An isoleucine in a loop of cytochrome c from a Chitinophagaceae bacterium lay at the center of this site, with four side chains of the starting nanobody gathered around it.

Target sequence: MRFFYSIAISVVMISCNNSSGKQAGNKINPNIDAAGLYSMHCASCHKCDIDFTGPSLKGAADRWKDPELMYEFIRNPISVIQKDSYAAELQKKYKTVMIPSMLSREEIDAVLDYCNNQ

Starting nanobody: EVQLVESGGGLVQPGGSLRLSCAASGRTDSVLYMGWYRQAPGKGRELVAGISVSSGSTGYADSVKGRFTISRDNAKNTLYLQMNSLRPEDTAVYYCAFYAKVTVGDGYEVELYWGQGTLVTVSS

Predicted structure:
Amino acid sequence: MRFFYSIAISVVMISCNNSSGKQAGNKINPNIDAAGLYSMHCASCHKCDIDFTGPSLKGAADRWKDPELMYEFIRNPISVIQKDSYAAELQKKYKTVMIPSMLSREEIDAVLDYCNNQ
Amino acid sequence: EVQLVESGGGLVQPGGSLRLSCAASGRTDSVLYMGWYRQAPGKGRELVAGISVSSGSTGYADSVKGRFTISRDNAKNTLYLQMNSLRPEDTAVYYCAFYAKVTVGDGYEVELYWGQGTLVTVSS
Repeated sequence: MRFFYSIAISVVMISCNNSSGKQAGNKINPNIDAAGLYSMHCASCHKCDIDFTGPSLKGAADRWKDPELMYEFIRNPISVIQKDSYAAELQKKYKTVMIPSMLSREEIDAVLDYCNNQ
Repeated sequence: EVQLVESGGGLVQPGGSLRLSCAASGRTDSVLYMGWYRQAPGKGRELVAGISVSSGSTGYADSVKGRFTISRDNAKNTLYLQMNSLRPEDTAVYYCAFYAKVTVGDGYEVELYWGQGTLVTVSS
């Protein structure tokens, strides 16, 4: 009689969300004029669905290994270029400096959601 | 093609105030954005405050919001940073930076110009 093989199969829900990371699929504030913010802050150098002066914005969040670095990059590109190889590759590829955009995380999420649906 | 000269740094006690100035010369008609950066010893450069030329819109790092004010005088091509309620952690070399548009083919590139830096020390 063996009672040592009571294997409780615990389904571990691996959550990729944590309090330090903002993920795609967070609530988008419908009161944010995402098209207006895109036009004002991004459109001179970015298209949503094709590369231009800068990379396309559709799928941009997925290209960052660490989403926190993406938010930091938009607000302070020079700091992130100094410490992140992907940001340094972007500067080398596009041969230009991105102008800082002092947008909130909520505003950045709204703009990227807008471009994902274009 | 843009030359930037900072001034106004110095030694100040915690809670004190300083005003930094950045005089610009050369080709300033293509400037899109201006900012103040700081660099503490052993750290990277951090954007402190910025101002858009076309809209006049300003932005601040969370660590200085409510204490620092960026402004400009268009007639004198001068950028300012009013720093109030200074703390020891504000100690750094402060740099002004101008972002200038350069036309390349059918698009644009942005070039970044720096001043020499001015030291701010906040210490009792």

Every structure and effect described here came from a computed prediction of how the two proteins fit, not from measurement. Numbering runs sequentially along each chain and follows no antibody scheme.

The binder's Leu32 and Tyr33 in CDR1, and Tyr99 and Val110 in CDR3, surrounded that isoleucine, target Ile99. From the framework, Tyr37 met target Ile78, and Leu47 met target Pro100 and Met102. Each trial made substitutions in the reference, the best binder so far, which at first was the starting nanobody.

Trial 1 changed Tyr33 to Thr, Gly59 to Ala in CDR2, and Tyr99 to Thr. Predicted affinity fell sharply. The tyrosines had together covered target Val97, Ile99 and Pro100, while Gly59 had only grazed target Met102. The variant could not be placed reliably, perhaps because threonines are too short to cover this nonpolar patch.

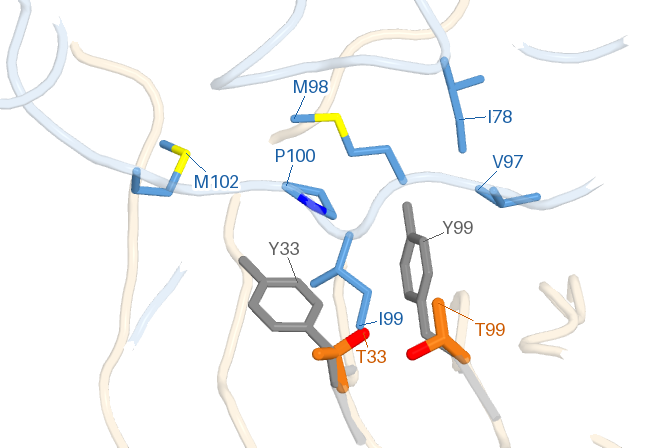
Tyr99 to Thr and Tyr33 to Thr are overlaid on the reference pose, with old side chains gray, new ones orange, and target residues including Val97, Ile99 and Pro100 blue. In every panel, a dashed line is a polar contact in that particular model; only those that persist from model to model count as bonds in the text.

Trial 2, Tyr33 to Val and Tyr99 to Leu, was strongly disfavored by the calculation. No dependable binding arrangement emerged. Both replacements were hydrophobic, suggesting that nonpolar character alone was not enough against target Ile99 and Pro100.

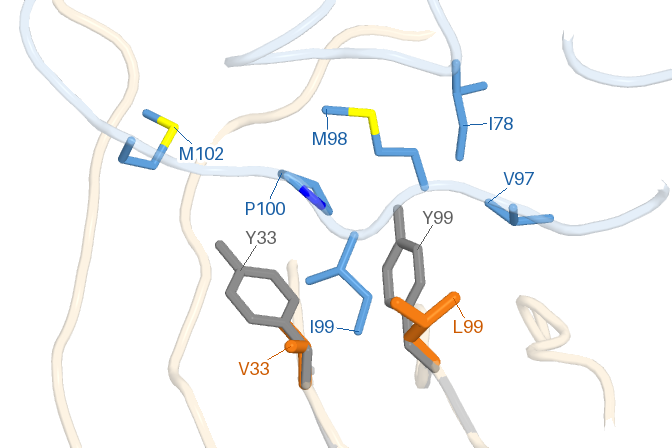
Tyr99 to Leu and Tyr33 to Val are overlaid on the reference pose beside target Val97, Ile99 and Pro100.

In trial 3, Leu32 to Tyr and, in CDR3, Glu109 to Trp were predicted to weaken binding. The new rings kept the old contacts with target Ile99 and Thr96, respectively, and binder Tyr108 gained contacts with target Ser44 and Thr53. However, Val110 lost its backbone hydrogen bond to target Val97, and Leu112 left target Ile78, so the added bulk may have unsettled CDR3.

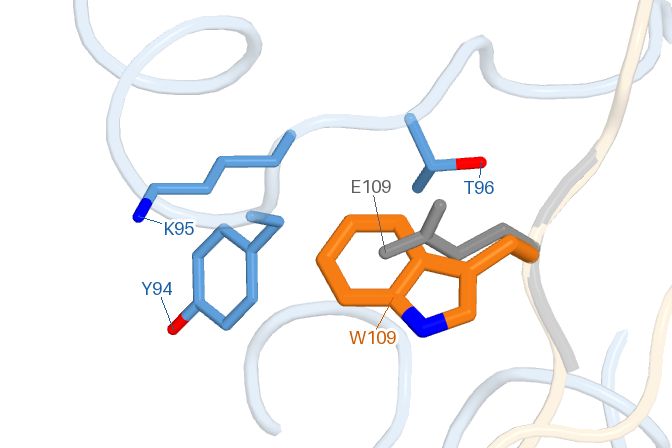
Glu109 to Trp is shown with target Tyr94, Lys95 and Thr96.

Trial 4 paired Tyr33 to Asp with Glu109 to Asp and was expected to hurt badly. The binder's position became uncertain. One plausible cost was putting a carboxylate where a ring had rested on nonpolar target Ile99 and Pro100.

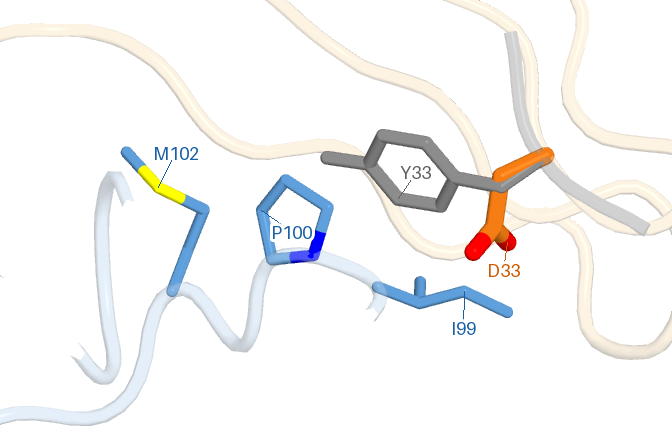
Tyr33 to Asp is overlaid on the reference pose near target Ile99, Pro100 and Met102.

Trial 5 combined Leu32 to Asn, Tyr33 to Val and Val110 to Pro, and predicted affinity fell. Asn32 only brushed target Ile99, and Val33 missed target Pro100. Pro110 lay against target Cys45, Thr96 and Ile99 but lost the backbone hydrogen bonds to target Thr96 and Val97, probably in part because proline has no amide hydrogen.

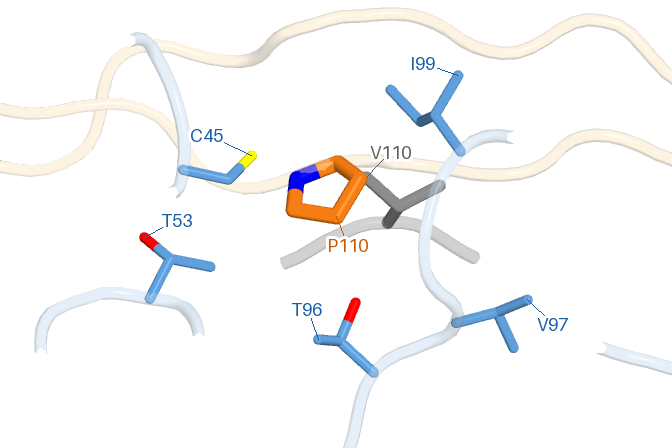
Val110 to Pro is shown among target Cys45, Thr96, Val97 and Ile99.

In trial 6, Leu32 to Val and Glu109 to Arg were predicted to strengthen binding. Val32 made little contact with target Ile99, but Arg109 lay along both target Lys95 and Thr96, where glutamate had met only Thr96. Binder Tyr108 also settled against target Ser44. Arginine's longer reach may have contributed, though it was not tested alone. This variant became the reference.

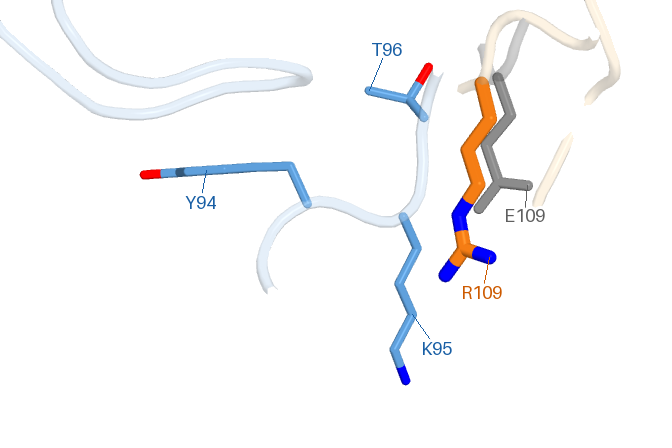
Glu109 to Arg is shown with target Tyr94, Lys95 and Thr96.

Trial 7 changed Tyr108 to Arg and Leu112 to Trp, both in CDR3, and was predicted to destabilize the complex severely. Tyr108 had hydrogen bonded to target Ser44 and Thr53, and Leu112 had fitted against target Ile78 and Val97. Tryptophan may have crowded that spot, but the modelled complex was too uncertain to tell.

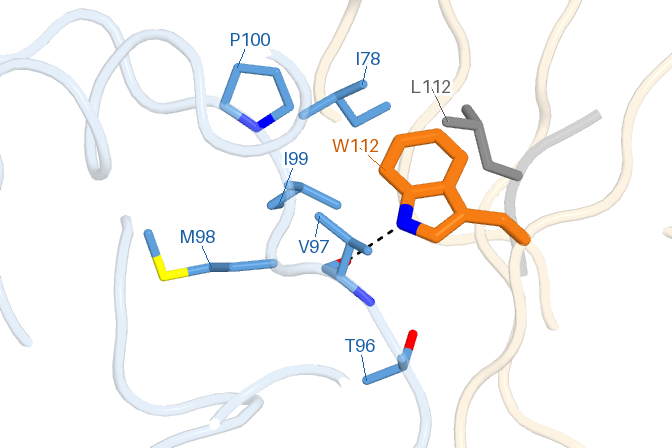
Leu112 to Trp is shown near target Ile78 and Val97.

Trial 8 introduced Tyr99 to Pro and Arg109 to Lys, which the calculation heavily disfavored. No reliable placement was found. Since lysine kept the charge, the likelier cause was proline, which removed the ring covering target Val97, Ile99 and Pro100 and constrained the backbone.

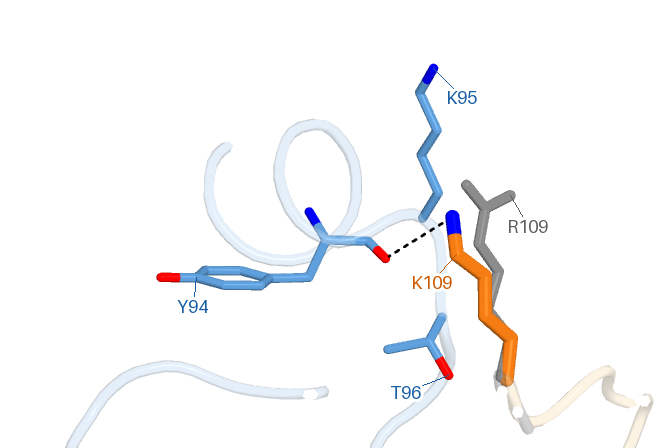
Arg109 to Lys is shown beside target Tyr94, Lys95 and Thr96.

With Tyr33 to Trp, Tyr99 to Gly and Val110 to Ile in trial 9, predicted affinity fell steeply. Trp33 and Ile110 preserved their predecessors' contacts, but Gly99 had no lasting hold on the target. The binder shifted, and its Tyr108 stopped resting on target Ser44. A larger ring at position 33 apparently could not make up for the missing one.

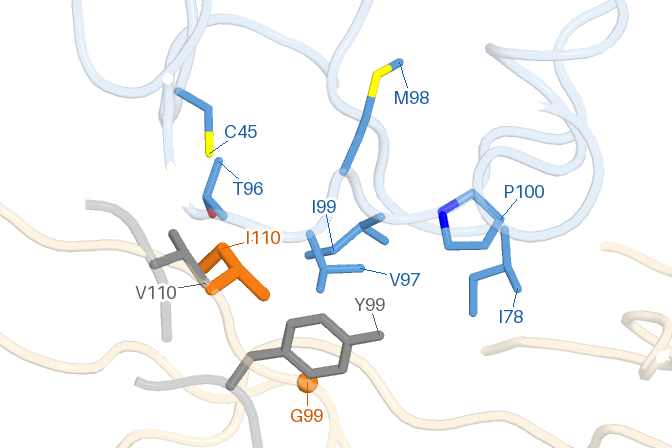
Val110 to Ile and Tyr99 to Gly are shown with target Thr96, Val97, Ile99 and Pro100.

Trial 10, Tyr33 to Arg with Val110 to Ile, was expected to hurt. Ile110 again kept valine's contacts, whereas Arg33 held target Ile99 but lost Pro100, pointing to the loss of the ring as the likelier cost.

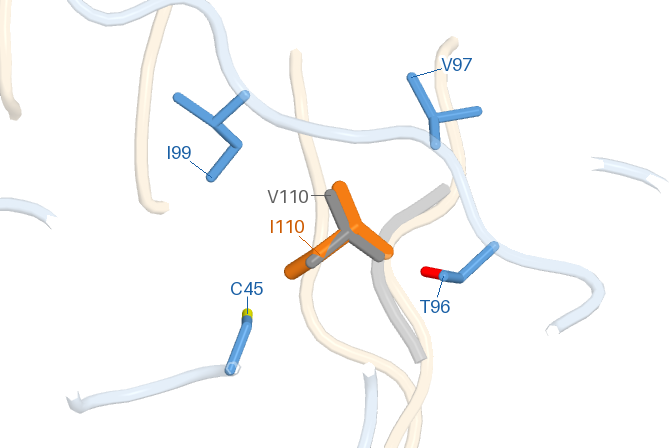
Val110 to Ile is shown among target Cys45, Thr96, Val97 and Ile99.

In trial 11, Tyr33 to Val and Leu112 to Met were predicted to weaken binding greatly. Met112 still met target Ile78 and Val97, while Val33 lost target Pro100. The contacts did not explain why the drop exceeded that of trial 5, which also carried Val33.

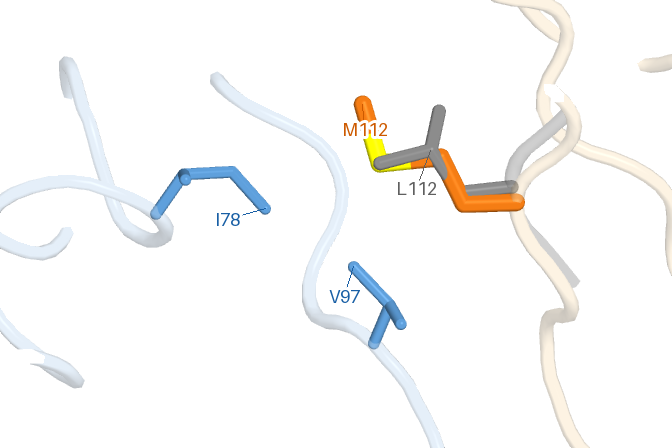
Leu112 to Met is shown with target Ile78 and Val97.

Trial 12 changed Tyr33 to Thr and Leu112 to Phe and was strongly disfavored by the calculation. Thr33 lost target Pro100, and both Phe112 and Tyr99 lost target Val97. Binder Tyr108 gave up its hydrogen bond to target Ser44, and Arg109 left target Lys95, suggesting a disturbance along CDR3.

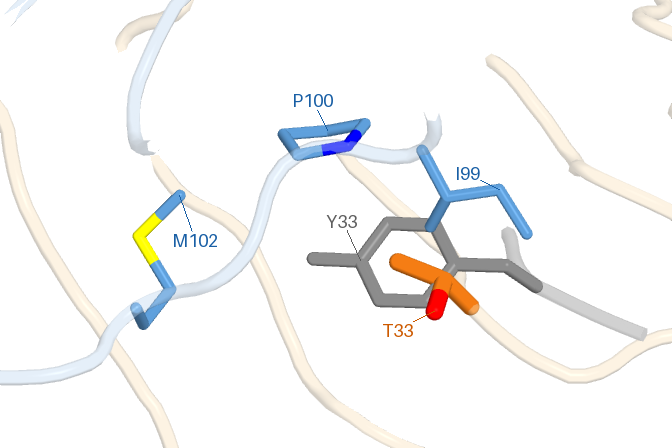
Tyr33 to Thr is shown near target Ile99, Pro100 and Met102.

Trial 13, Tyr33 to Asp and Val110 to His, was predicted to destabilize the complex greatly. The binder had no trustworthy placement. Both substitutions put polar groups where side chains had touched target Ile99, probably a poor match for its hydrocarbon surface.

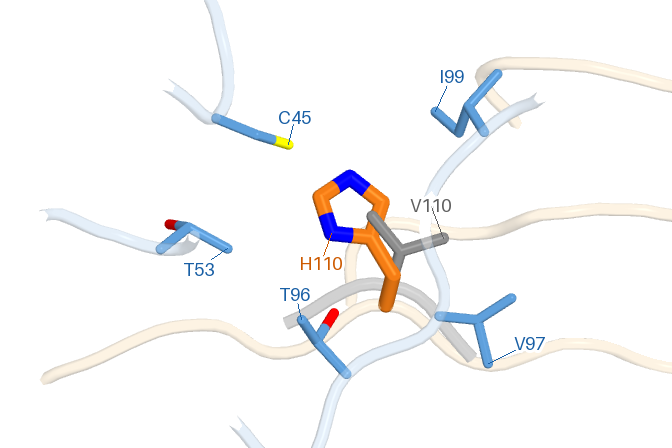
Val110 to His is overlaid on the reference pose beside target Thr96, Val97 and Ile99.

Trial 14 combined Ser54 to Lys in CDR2 with Thr103 to Glu and Tyr108 to His in CDR3, and predicted affinity rose. His108 kept the hydrogen bonds to target Ser44 and Thr53 but shed tyrosine's packing against target Ser44 and Cys45. Binder positions 54 and 103 had no persistent target contact before or after, so the contacts left the gain unexplained. All three substitutions passed into the reference.

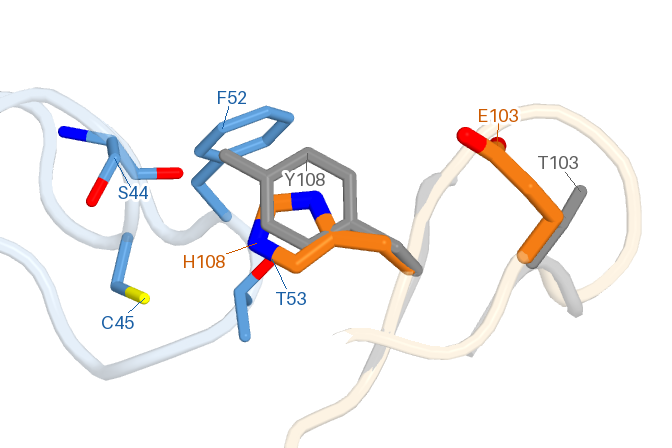
Tyr108 to His and Thr103 to Glu are shown with target Ser44, Cys45, Phe52 and Thr53.

In trial 15, Gly59 to Tyr and Tyr99 to Ser were expected to hurt severely. The complex could not be modelled with confidence. Serine may have left target Val97, Ile99 and Pro100 poorly covered, or the new tyrosine may have crowded target Met102.

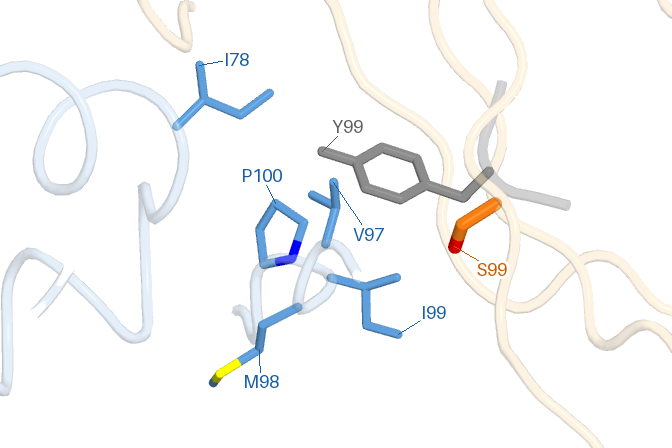
Tyr99 to Ser is shown near target Val97, Ile99 and Pro100.

Trial 16 introduced Tyr33 to Lys and Tyr99 to Phe, and predicted affinity fell far below that of the reference. Phe99 retained all of tyrosine's packing partners. Lys33 stayed on target Ile99 but traded packing against target Pro100 for a hydrogen bond to its backbone. That was probably a poor exchange, although the hydroxyl lost from binder position 99 could also have mattered.

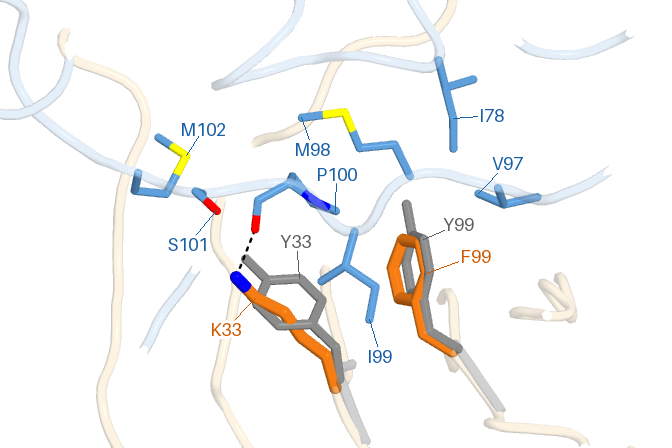
Tyr99 to Phe and Tyr33 to Lys are shown with target Val97, Ile99 and Pro100.

Trial 17 returned His108 to Tyr and Arg109 to Glu, a pair predicted to weaken binding. Tyr108 touched target Ser44 without hydrogen bonding to it, and Glu109 lost target Lys95 despite their opposite charges. Target Val97 also lost its packing with binder Tyr99 and its backbone bond with Val110. As in trial 6, reach may have mattered more than charge at position 109.

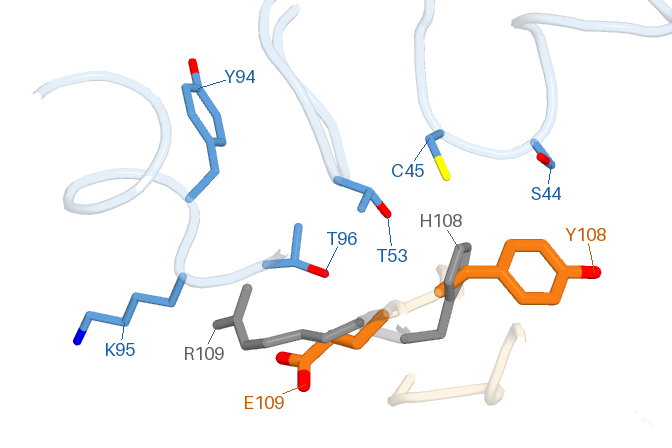
His108 to Tyr and Arg109 to Glu are shown with target Ser44, Thr53, Lys95 and Thr96.

Trial 18 changed Lys101 to Arg and Val110 to Ile, both in CDR3, and was predicted to stabilize the complex. Ile110 kept valine's contacts and added packing against target Val97. Arg101 grazed target Ser44, where lysine had made no lasting contact, and His108 gained packing with target Phe52 and another hydrogen bond to target Thr53. Neither substitution could be credited alone, but the result suggested that isoleucine's companions had caused the losses in trials 9 and 10. Both substitutions were kept.

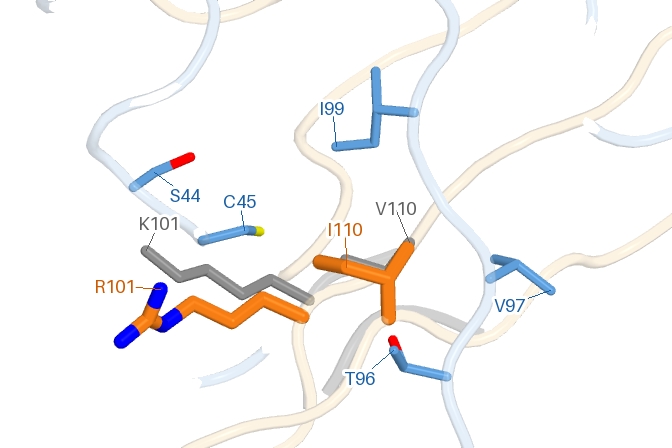
Val110 to Ile and Lys101 to Arg are shown with target Ser44, Thr96, Val97 and Ile99.

The trial 18 variant was the best design overall, carrying Val32, Lys54, Arg101, Glu103, His108, Arg109 and Ile110. Its interface was confidently modelled, and the calculation favored it far above the start.

Final nanobody: EVQLVESGGGLVQPGGSLRLSCAASGRTDSVVYMGWYRQAPGKGRELVAGISVKSGSTGYADSVKGRFTISRDNAKNTLYLQMNSLRPEDTAVYYCAFYARVEVGDGHRIELYWGQGTLVTVSS

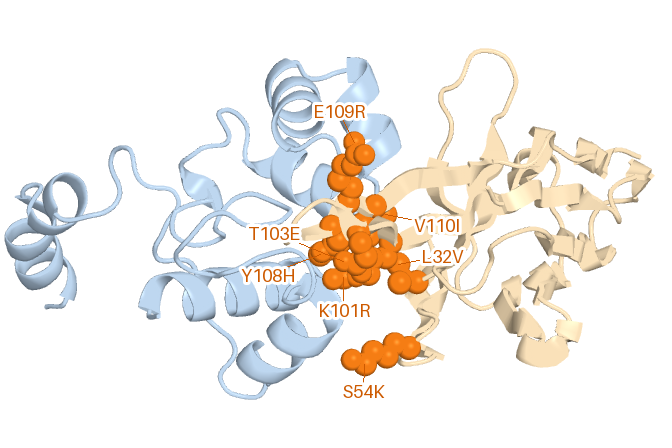
The whole final complex is shown with the target pale blue, the binder pale orange, and side chains that differ from the start as orange spheres.

The predictions favored a binder that covered target Val97, Ile99 and Pro100 with its Tyr33 and Tyr99, flanked by the nonpolar surfaces of Tyr37 and Leu112 on target Ile78 and of Leu47 on target Pro100 and Met102. In CDR3 they favored a branched hydrophobic residue at 110 with its backbone bonded to target Thr96 and Val97, a long arginine at 109 along target Lys95, and a histidine at 108 hydrogen bonded to target Ser44 and Thr53. Because substitutions always came in groups, these preferences remained inferences. The calculation argued against proline or histidine at 110, aromatic bulk at 112 and, most consistently, any replacement of Tyr33 or Tyr99.